# Antibody variants against a cyanobacterial FHA domain-containing protein

The target was an FHA domain-containing protein from unclassified Cyanobacteriota.

Target sequence: MITVTLLHPTQPVTVQTWSFDTKLTIAIGRATENDVVIYSPVVSRHHVEIQFTQTYWNLVNLGTNGTYIDGKLIQEISVTDGLIVRLARTGPRIQIYLDRPVETTPPLTLADWYNPPFGEGVTVSFEQ

Starting Fv, numbered sequentially along each chain: VH: QVQLQQSGTELKKPGASVKISCKATGYTSTDYYMEWIKQRPGHGLEWIGEIYLESGNANYNENFKGKATFTANTSSNTVYMQLSSLTSEDSAVYYCARNDLYTNVVYWGQGTLVTVSA VL: DIVMTQSQKFMSTSVGDRVSVTCKASQNIYGILAWYQEKPGQSPKTLIYSATNRLSGVPDRFTGSASGTDFTLTITNVQSEDLAEYFCQQLLSLPLTFGGGTKLEIK

Backbone model:
């Protein structure tokens, strides 16, 4: 069982969750044919793929804008429980859980995807 | 009002190394990259690489791998660039520049002149 | 690597004129581009971030615009203090490449 969560850009909360019980390959990207669809202009149509290799989950970058972990550009990495991945240098973050429950959240609307705080143009709005 | 203060002018001989500091003030977040940029007269601006302050992880331009090394002191918001095995091609002004991840706003340091001569 | 091309290396203008500095990206950068001004003897300063947004304190005579991969810094009512070299930089993908620069001279 693998769970992918979309993180809120500024708060330690989950915005949306996808859970997969029997799939061995999870496609993530902006295109609607992906298993996890992320509506962000900087996310590639096919951005990352998470693949089960009989013993562990492997994450592979397919996106031209890159995939980042703790600020480091990566091409391929073994998935550990709770791994946080950023899609493109300034793009949304996802968190990957292995075999544990994650709190559910309401589905996002398309308007939520194209407004701050989820994409480019994140506004620093705490100046008050 | 982010301010970046770089260490002073360096005069070095070929084969030496140099370490340039860049301290950020007026900002409390560590969720940013410190970029390093080289400027030689007539050669424009070259991106050397960056360090993500919170993790200390660095990304280098291929042309500067083995030449430049970044380190950070997160508690003081200070980053360092070391240039090794200096040659005359390393004579330049070196800038640090803070890139805020959420806004993509870049703030430039004052520059550090490094001169390499025998 | 994303190549940033500033096709005009030098430009000359007069006080009060309108001038446009151009920059072309070799691929889509989704407007993740900055414009910098480097005056003689000074470090670069950010004028525009995210292709169109003026940084606080930048005069409103500086305007950034974008069309596809073509980016333009427009200076209206040019002032003598606008004598500088202007650079674009893409901030989308590593390496974070710069344009070659455009030196603006004021008659």
């Amino acid at each position: 069982m693998i769970t992918v969560t979309l993180l809120h850009p500024t708060q330690p909360v989950t915005v949306q969750t996808w859970s997969f019980d029997t799939k061995l390959t999870i496609a993530i990207g902006r295109a609607t044919e992906n298993d996890v669809v992320i509506y962000s202009p900087v996310v590639s149509r096919h951005h990352v793929e998470i693949q089960f290799t009989q013993t562990y989950w492997n994450l592979v970058n397919l996106g031209t804008n890159g995939t980042y972990i703790d600020g480091k550009l990566i091409q391929e990495i073994s998935v550990t429980d709770g791994l946080i991945v950023r899609l493109a240098r300034t793009g949304p973050r996802i968190q990957i859980y292995l075999d544990r429950p994650v709190e559910t959240t309401p589905p996002l609307t398309l308007a939520d995807w194209y407004n701050p705080p989820f994409g480019e143009g994140v506004t620093v709005s705490f100046e008050q | 009002q982010v301010q970046l203060q770089q260490s002073g002018t360096e005069l070095k001989k070929p084969g030496a190394s140099v370490k340039i500091s860049c301290k950020a003030t007026g900002y409390t977040s560590t969720d940013y990259y410190m970029e390093w940029i080289k400027q030689r007269p007539g050669h424009g601006l070259e991106w050397i690489g960056e360090i993500y302050l919170e993790s200390g992880n660095a990304n280098y331009n291929e042309n500067f791998k083995g030449k430049a090394t970044f380190t950070a002191n997160t508690s003081s918001n200070t980053v360092y660039m070391q240039l090794s095995s200096l040659t005359s091609e390393d004579s330049a002004v070196y800038y640090c520049a803070r890139n805020d991840l959420y806004t993509n706003v870049v703030y430039w340091g004052q520059g550090t002149l490094v001169t390499v001569s025998a | 690597d994303i190549v940033m091309t500033q096709s005009q290396k030098f430009m000359s203008t007069s006080v009060g004129d309108r001038v446009s500095v151009t920059c072309k990206a070799s691929q889509n950068i989704y407007g993740i581009l900055a414009w910098y001004q480097e005056k003689p003897g000074q470090s670069p300063k950010t004028l525009i971030y995210s292709a169109t947004n003026r940084l606080s304190g930048v005069p409103d005579r500086f305007t950034g615009s974008a069309s596809g991969t073509d980016f333009t810094l427009t200076i209206t009512n040019v002032q003598s203090e606008d004598l500088a070299e202007y650079f674009c930089q893409q901030l989308l993908s590593l390496p974070l490449t710069f344009g070659g620069g455009t030196k603006l001279e004021i008659k």

All structures and outcomes here were computed from predicted models of the interface, not measured.

## Heavy Tyr102 to Asp, light Ser93 to Asn

Heavy Tyr102 in CDR-H3 hydrogen-bonded to the target's Pro9 backbone and rested against its Val122, while light Ser93 in CDR-L3 grazed target Thr64. Replacing both was favored by the calculation, and this variant became the current lead. The pose shifted, Asp102 held no stable contact, and Asn93 hydrogen-bonded to target Asn65. The amide's longer reach may have helped, but neither replacement was tested alone.

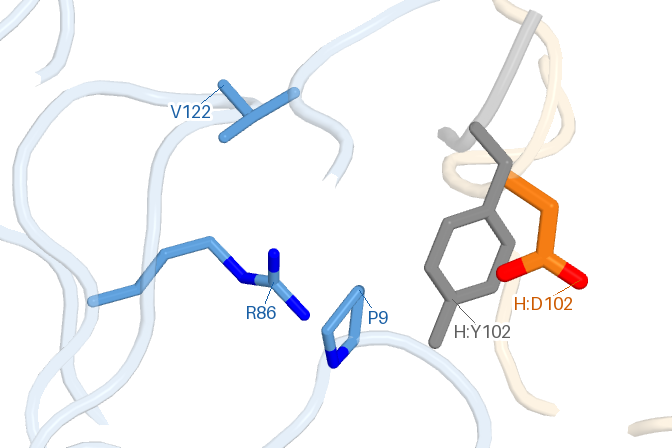
Heavy Tyr102 to Asp, with the old side chain gray, the new one orange, and target Pro9, Arg86 and Val122 blue. Throughout, dashed lines are the polar contacts of just the one model drawn; the text follows the consensus of the predictions, so the two can differ.

## Heavy Asn57 to Gln, light Leu94 to Ile

Heavy Asn57 in CDR-H2 hydrogen-bonded to the target's Asp70 backbone and touched its Lys72. Light Leu94 lay against target Tyr68 and Leu73. The variant ranked lower than the current lead. In a shifted pose, Gln57 lacked the hydrogen bond, Ile94 left its hydrophobic partners, and heavy Asn59 and light Asn93 lost bonds too. Side-chain length and branching may both matter here.

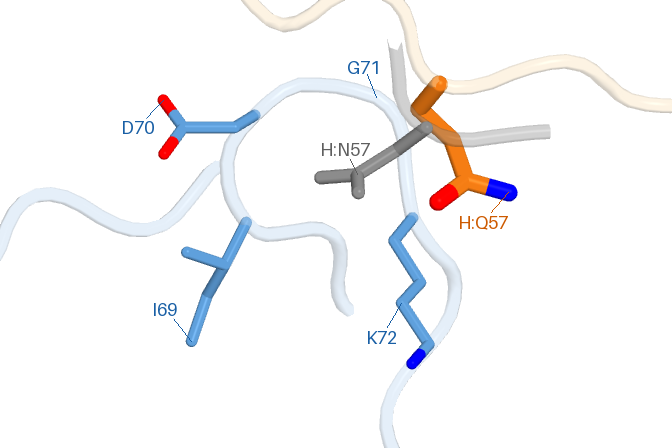
Heavy Asn57 to Gln, with target Asp70, Gly71 and Lys72.

## Heavy Asn57 to Leu, light Ser50 to Thr

Leucine replaced the same Asp70-bonding asparagine, and threonine replaced light Ser50, which had no regular target contact. This was a far poorer predicted binder. Leu57 still touched target Lys72, but its side chain cannot hydrogen-bond, a plausible cause. Thr50 stayed unengaged, and light Leu94 lost target Tyr68.

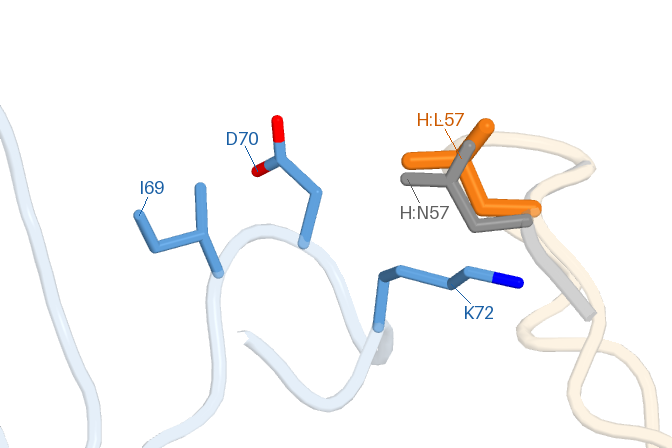
Heavy Asn57 to Leu, with target Ile69, Asp70 and Lys72.

## Heavy Asn59 to Gly, light Tyr49 to Ala

Heavy Asn59 hydrogen-bonded to the backbone of target Gly71 and Leu73, whereas light framework Tyr49 lay outside the interface. The calculation strongly disfavored the pair. Neither new residue engaged the target, the pose moved, and light Leu92 and Asn93 lost target Asn65. The missing amide probably mattered, though removing Tyr49 could also have disturbed the antibody itself.

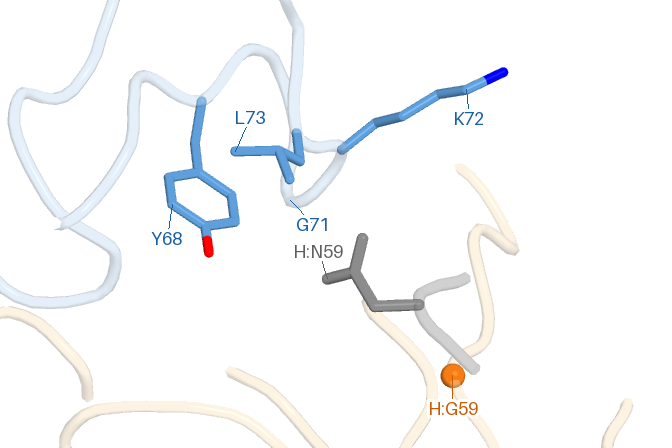
Heavy Asn59 to Gly, with target Gly71, Lys72 and Leu73.

## Light Ile32 to Glu

Light Ile32 in CDR-L1 brushed target Val42 and Thr90. With glutamate there, the variant ranked about level, and the current lead stayed. Glu32 hydrogen-bonded to Thr90, a gain perhaps offset by the cost of stripping water from a carboxylate.

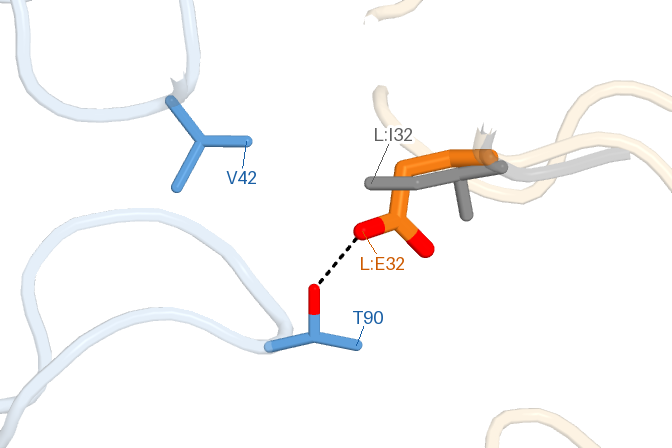
Light Ile32 to Glu, with target Val42 and Thr90.

## Heavy Asn99 to His

Heavy Asn99 in CDR-H3 made only glancing contact with target Arg89. Histidine was computed to be favorable, giving a new current lead. His99 hydrogen-bonded to Arg89, probably because its ring placed an acceptor nitrogen where the shorter asparagine could not reach.

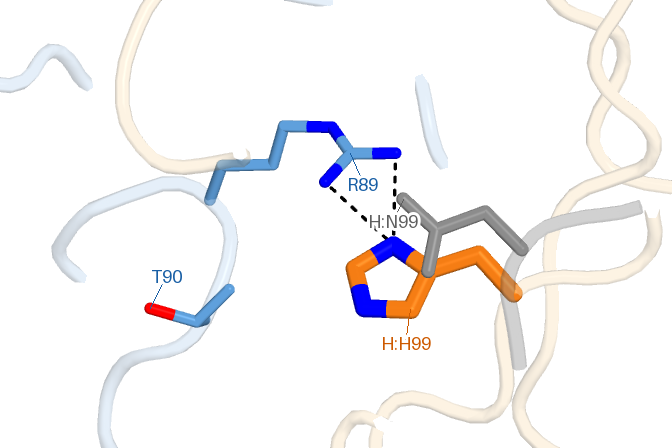
Heavy Asn99 to His, with target Arg89 and Thr90.

## Heavy Asp102 to Lys, light Tyr30 to Val

Heavy Asp102 had no lasting partner, and light Tyr30 covered target Pro41 and Val42. Replacing both left the ranking essentially unchanged, and neither was kept. Lys102 remained free and Val30 preserved both contacts, suggesting that the ring was dispensable. As the pose shifted, light Asn93 switched to the target's Thr64 backbone, and heavy Asp31 lost its salt bridge to target Arg86.

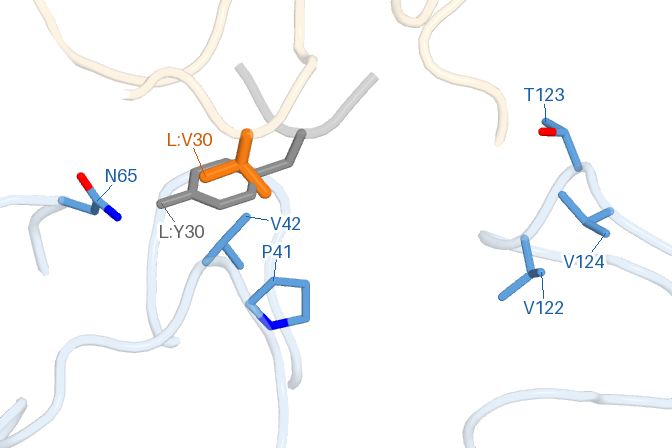
Light Tyr30 to Val, with target Pro41, Val42 and Asn65.

## Heavy Tyr52 to Phe, light Ile32 to Glu, light Leu94 to Pro

Heavy Tyr52 leaned on target Asp70 and Gly71, light Ile32 on target Thr90, and light Leu94 on target Tyr68 and Leu73. The calculation showed no clear preference, so the current lead stood. Phe52 kept the ring's contacts, implying little need for the hydroxyl. Glu32 again bonded to Thr90, and Pro94 met target Arg89 instead of Tyr68 and Leu73. Gains and losses may have canceled.

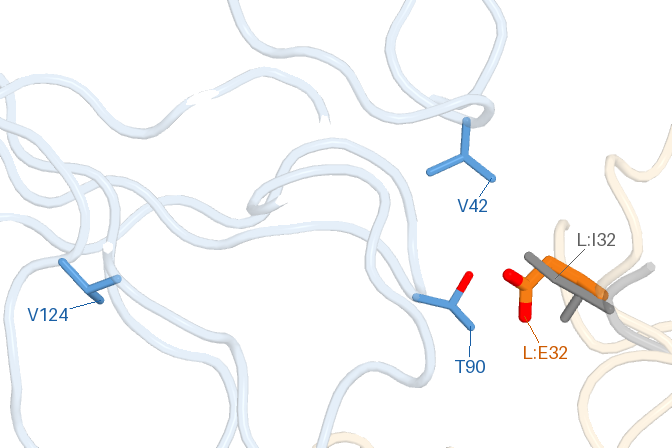
Light Ile32 to Glu, with target Val42, Thr90 and Val124.

## Heavy Asp31 to Thr, heavy Ser55 to Asp, light Leu92 to Tyr

Heavy Asp31 formed a salt bridge with target Arg86, heavy Ser55 bonded to the target's Asp70 backbone, and light Leu92 nestled against target Val42 and Asn65. The variant ranked far lower. No reliable binding arrangement emerged, so its contacts could not be read. Charge repulsion between heavy Asp55 and target Asp70, or crowding by light Tyr92, was conceivable.

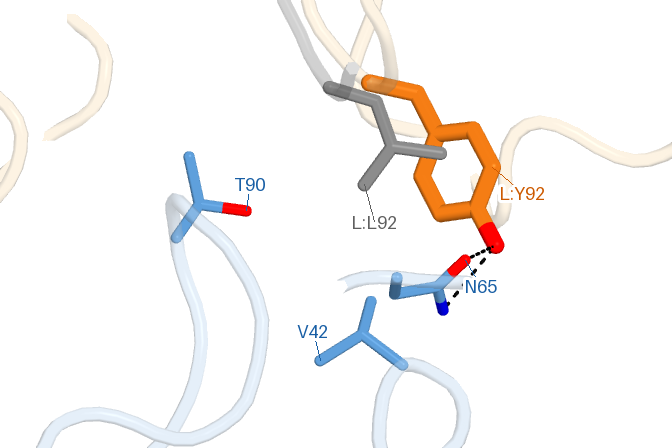
Light Leu92 to Tyr, with target Val42, Asn65 and Thr90.

## Heavy Glu35 to Lys, heavy Glu50 to Asp, light Leu92 to Met

Both heavy glutamates formed salt bridges with target Arg89, and light Leu92 touched target Val42 and Asn65. Together the replacements were computed to be highly unfavorable. Asp50 and Met92 retained their predecessors' contacts, but Lys35 lost the salt bridge, and the light Leu91 backbone no longer bonded to Arg89. A positive charge beside the arginine was the likeliest problem.

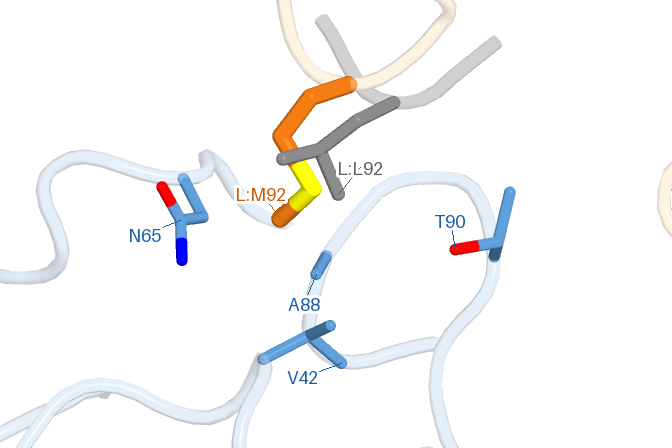
Light Leu92 to Met, with target Val42, Asn65 and Ala88.

## Heavy Tyr52 to Gly, light Leu92 to Gln

These replacements removed the heavy-chain ring beside target Asp70 and Gly71 and the light-chain leucine beside target Val42 and Asn65. A much poorer predicted binder resulted. Gly52 lost contact, Gln92 only skimmed the surface, and heavy Ser55 and Ala58 lost hydrogen bonds as the pose changed. Reduced nonpolar contact probably loosened both sides of the site.

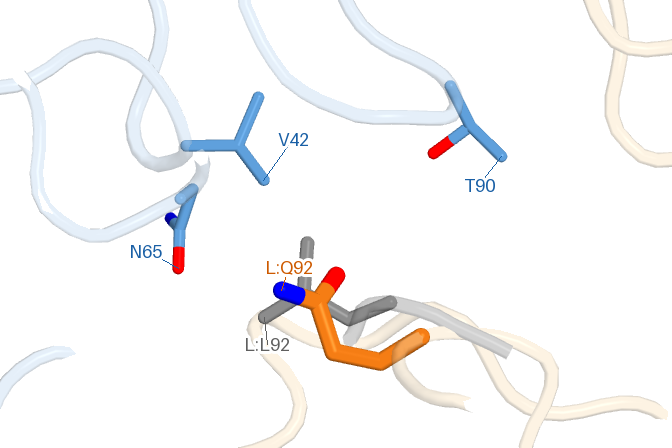
Light Leu92 to Gln, with target Val42, Asn65 and Thr90.

## Heavy Leu101 to Tyr, light Leu92 to Gly

Heavy Leu101 lightly touched target Arg86, Arg89 and Thr90, while light Leu92 sat against target Val42 and Asn65. This combination ranked far below the current lead. Tyr101 hydrogen-bonded to Arg86, but heavy Asp31 lost its salt bridge there, and Gly92 gave up both leucine contacts. The losses apparently outweighed the gain.

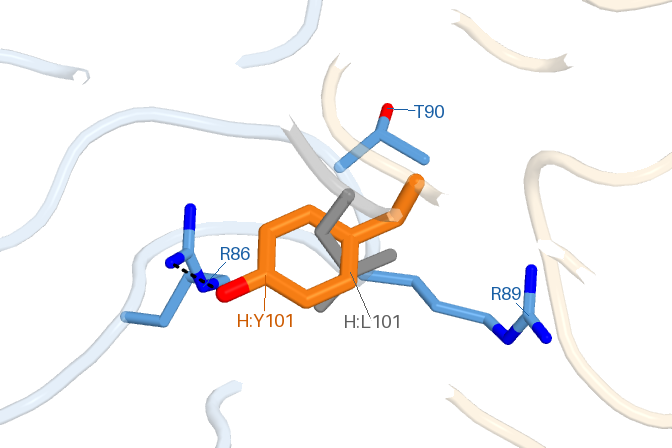
Heavy Leu101 to Tyr, with target Arg86, Arg89 and Thr90.

## Heavy Tyr33 to Asn, light Thr52 to Phe

Heavy Tyr33 in CDR-H1 bonded to the target's Gly71 backbone and lay against its Arg89. Light Thr52 had no consistent contact. The variant was heavily disfavored by the calculation. Asn33 scarcely reached Arg89, Phe52 remained unengaged, and the pose shifted. Asparagine was probably too short to span the two target loops.

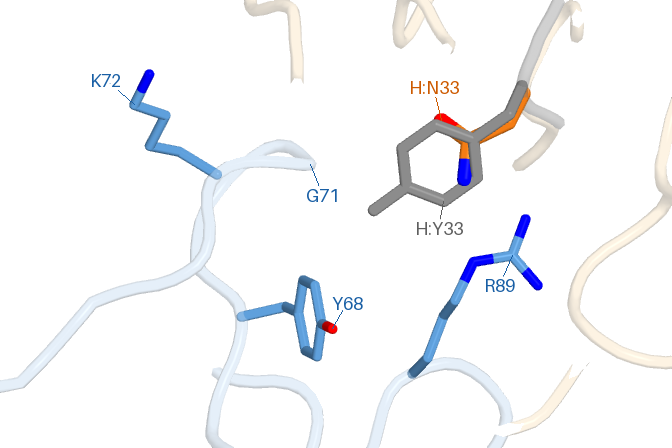
Heavy Tyr33 to Asn, with target Gly71, Lys72 and Arg89.

## Heavy Asn104 to Asp

Heavy Asn104 in CDR-H3 just grazed target Thr90. Aspartate made no appreciable difference to the ranking and was not retained. It formed no stable contact, consistent with a peripheral position.

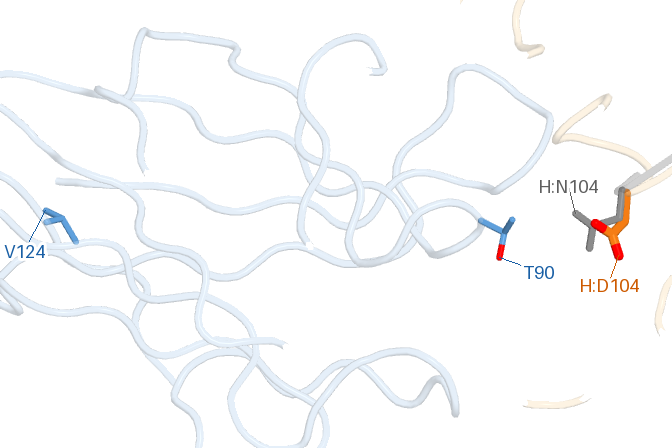
Heavy Asn104 to Asp, with target Thr90 and Val124.

## Heavy His99 to Arg, light Asn28 to His, light Leu91 to Gly

Heavy His99 and the light Leu91 backbone both hydrogen-bonded to target Arg89, while light Asn28 sat clear of the target. The calculation disfavored this set. Arg99 brought positive charge close to Arg89, Gly91 lost the backbone bond, and His28 stayed unengaged. Repulsion and added backbone flexibility may both have contributed.

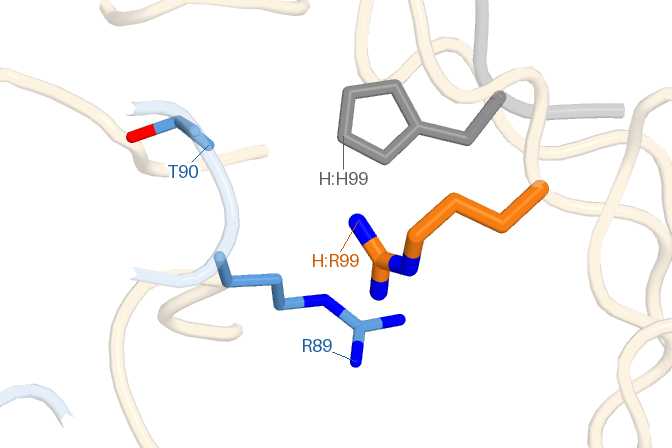
Heavy His99 to Arg, with target Arg89 and Thr90.

## Light Tyr30 to Val, light Gly31 to Val, light Ile32 to Glu

In CDR-L1, light Tyr30 contacted target Pro41 and Val42, light Gly31 had no settled partner, and light Ile32 touched target Thr90. The variant was a better predicted binder and became the current lead. Val30 kept both contacts, while Glu32 bonded to Thr90 and pressed against Val42. Both had appeared earlier in neutral variants. Val31 made no regular contact but might have shaped the loop, so the benefit could be assigned only to the combination.

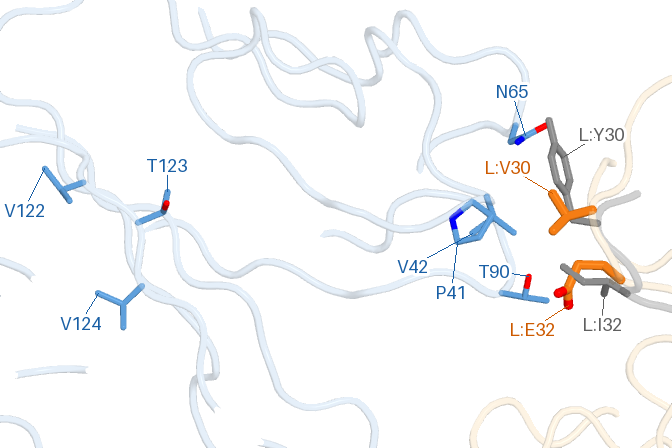
Light Tyr30 to Val and light Ile32 to Glu, with target Pro41, Val42 and Thr90.

## The final design

The best design carried heavy Asn99 to His and Tyr102 to Asp, plus light Tyr30 to Val, Gly31 to Val, Ile32 to Glu and Ser93 to Asn. It ranked far higher than the starting antibody, with a confidently predicted interface.

Final sequences: VH: QVQLQQSGTELKKPGASVKISCKATGYTSTDYYMEWIKQRPGHGLEWIGEIYLESGNANYNENFKGKATFTANTSSNTVYMQLSSLTSEDSAVYYCARHDLDTNVVYWGQGTLVTVSA VL: DIVMTQSQKFMSTSVGDRVSVTCKASQNIVVELAWYQEKPGQSPKTLIYSATNRLSGVPDRFTGSASGTDFTLTITNVQSEDLAEYFCQQLLNLPLTFGGGTKLEIK

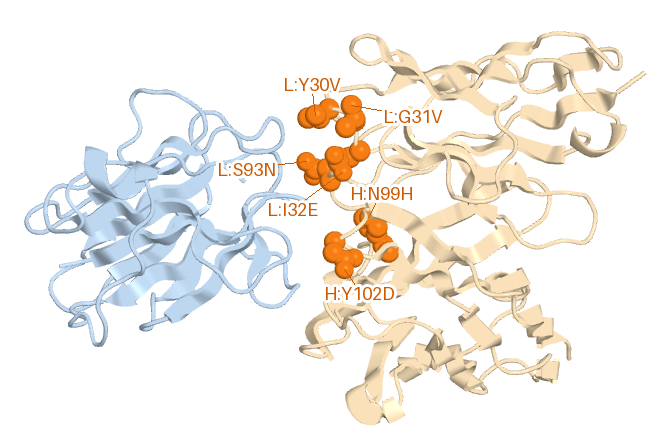
The final complex, with the target pale blue, the binder pale orange and the changed side chains as orange spheres.

## What the predictions favor

At target Arg89, the predictions favor acids and hydrogen-bond acceptors: heavy Glu35, Glu50 and His99, and the light Leu91 backbone. Heavy Tyr33 bridges this arginine and target Gly71.

Along the target's Asp70 to Leu73 loop, they favor short polar side chains that bond to backbone, namely heavy Ser55, Asn57 and Asn59, beside an aromatic ring at heavy position 52.

Around target Pro41, Val42 and Asn65, they favor nonpolar contact from light Val30 and Leu92, with light Asn93 bonding to Asn65 and light Glu32 to target Thr90. Heavy positions 102 and 104 appear more tolerant.

They argue against positive charge near target Arg89, shrinking heavy Tyr33, Tyr52 or Asn59, and replacing heavy Asn57 or light Leu92. Each of these warnings rests on variants with several replacements, so the individual costs remain uncertain.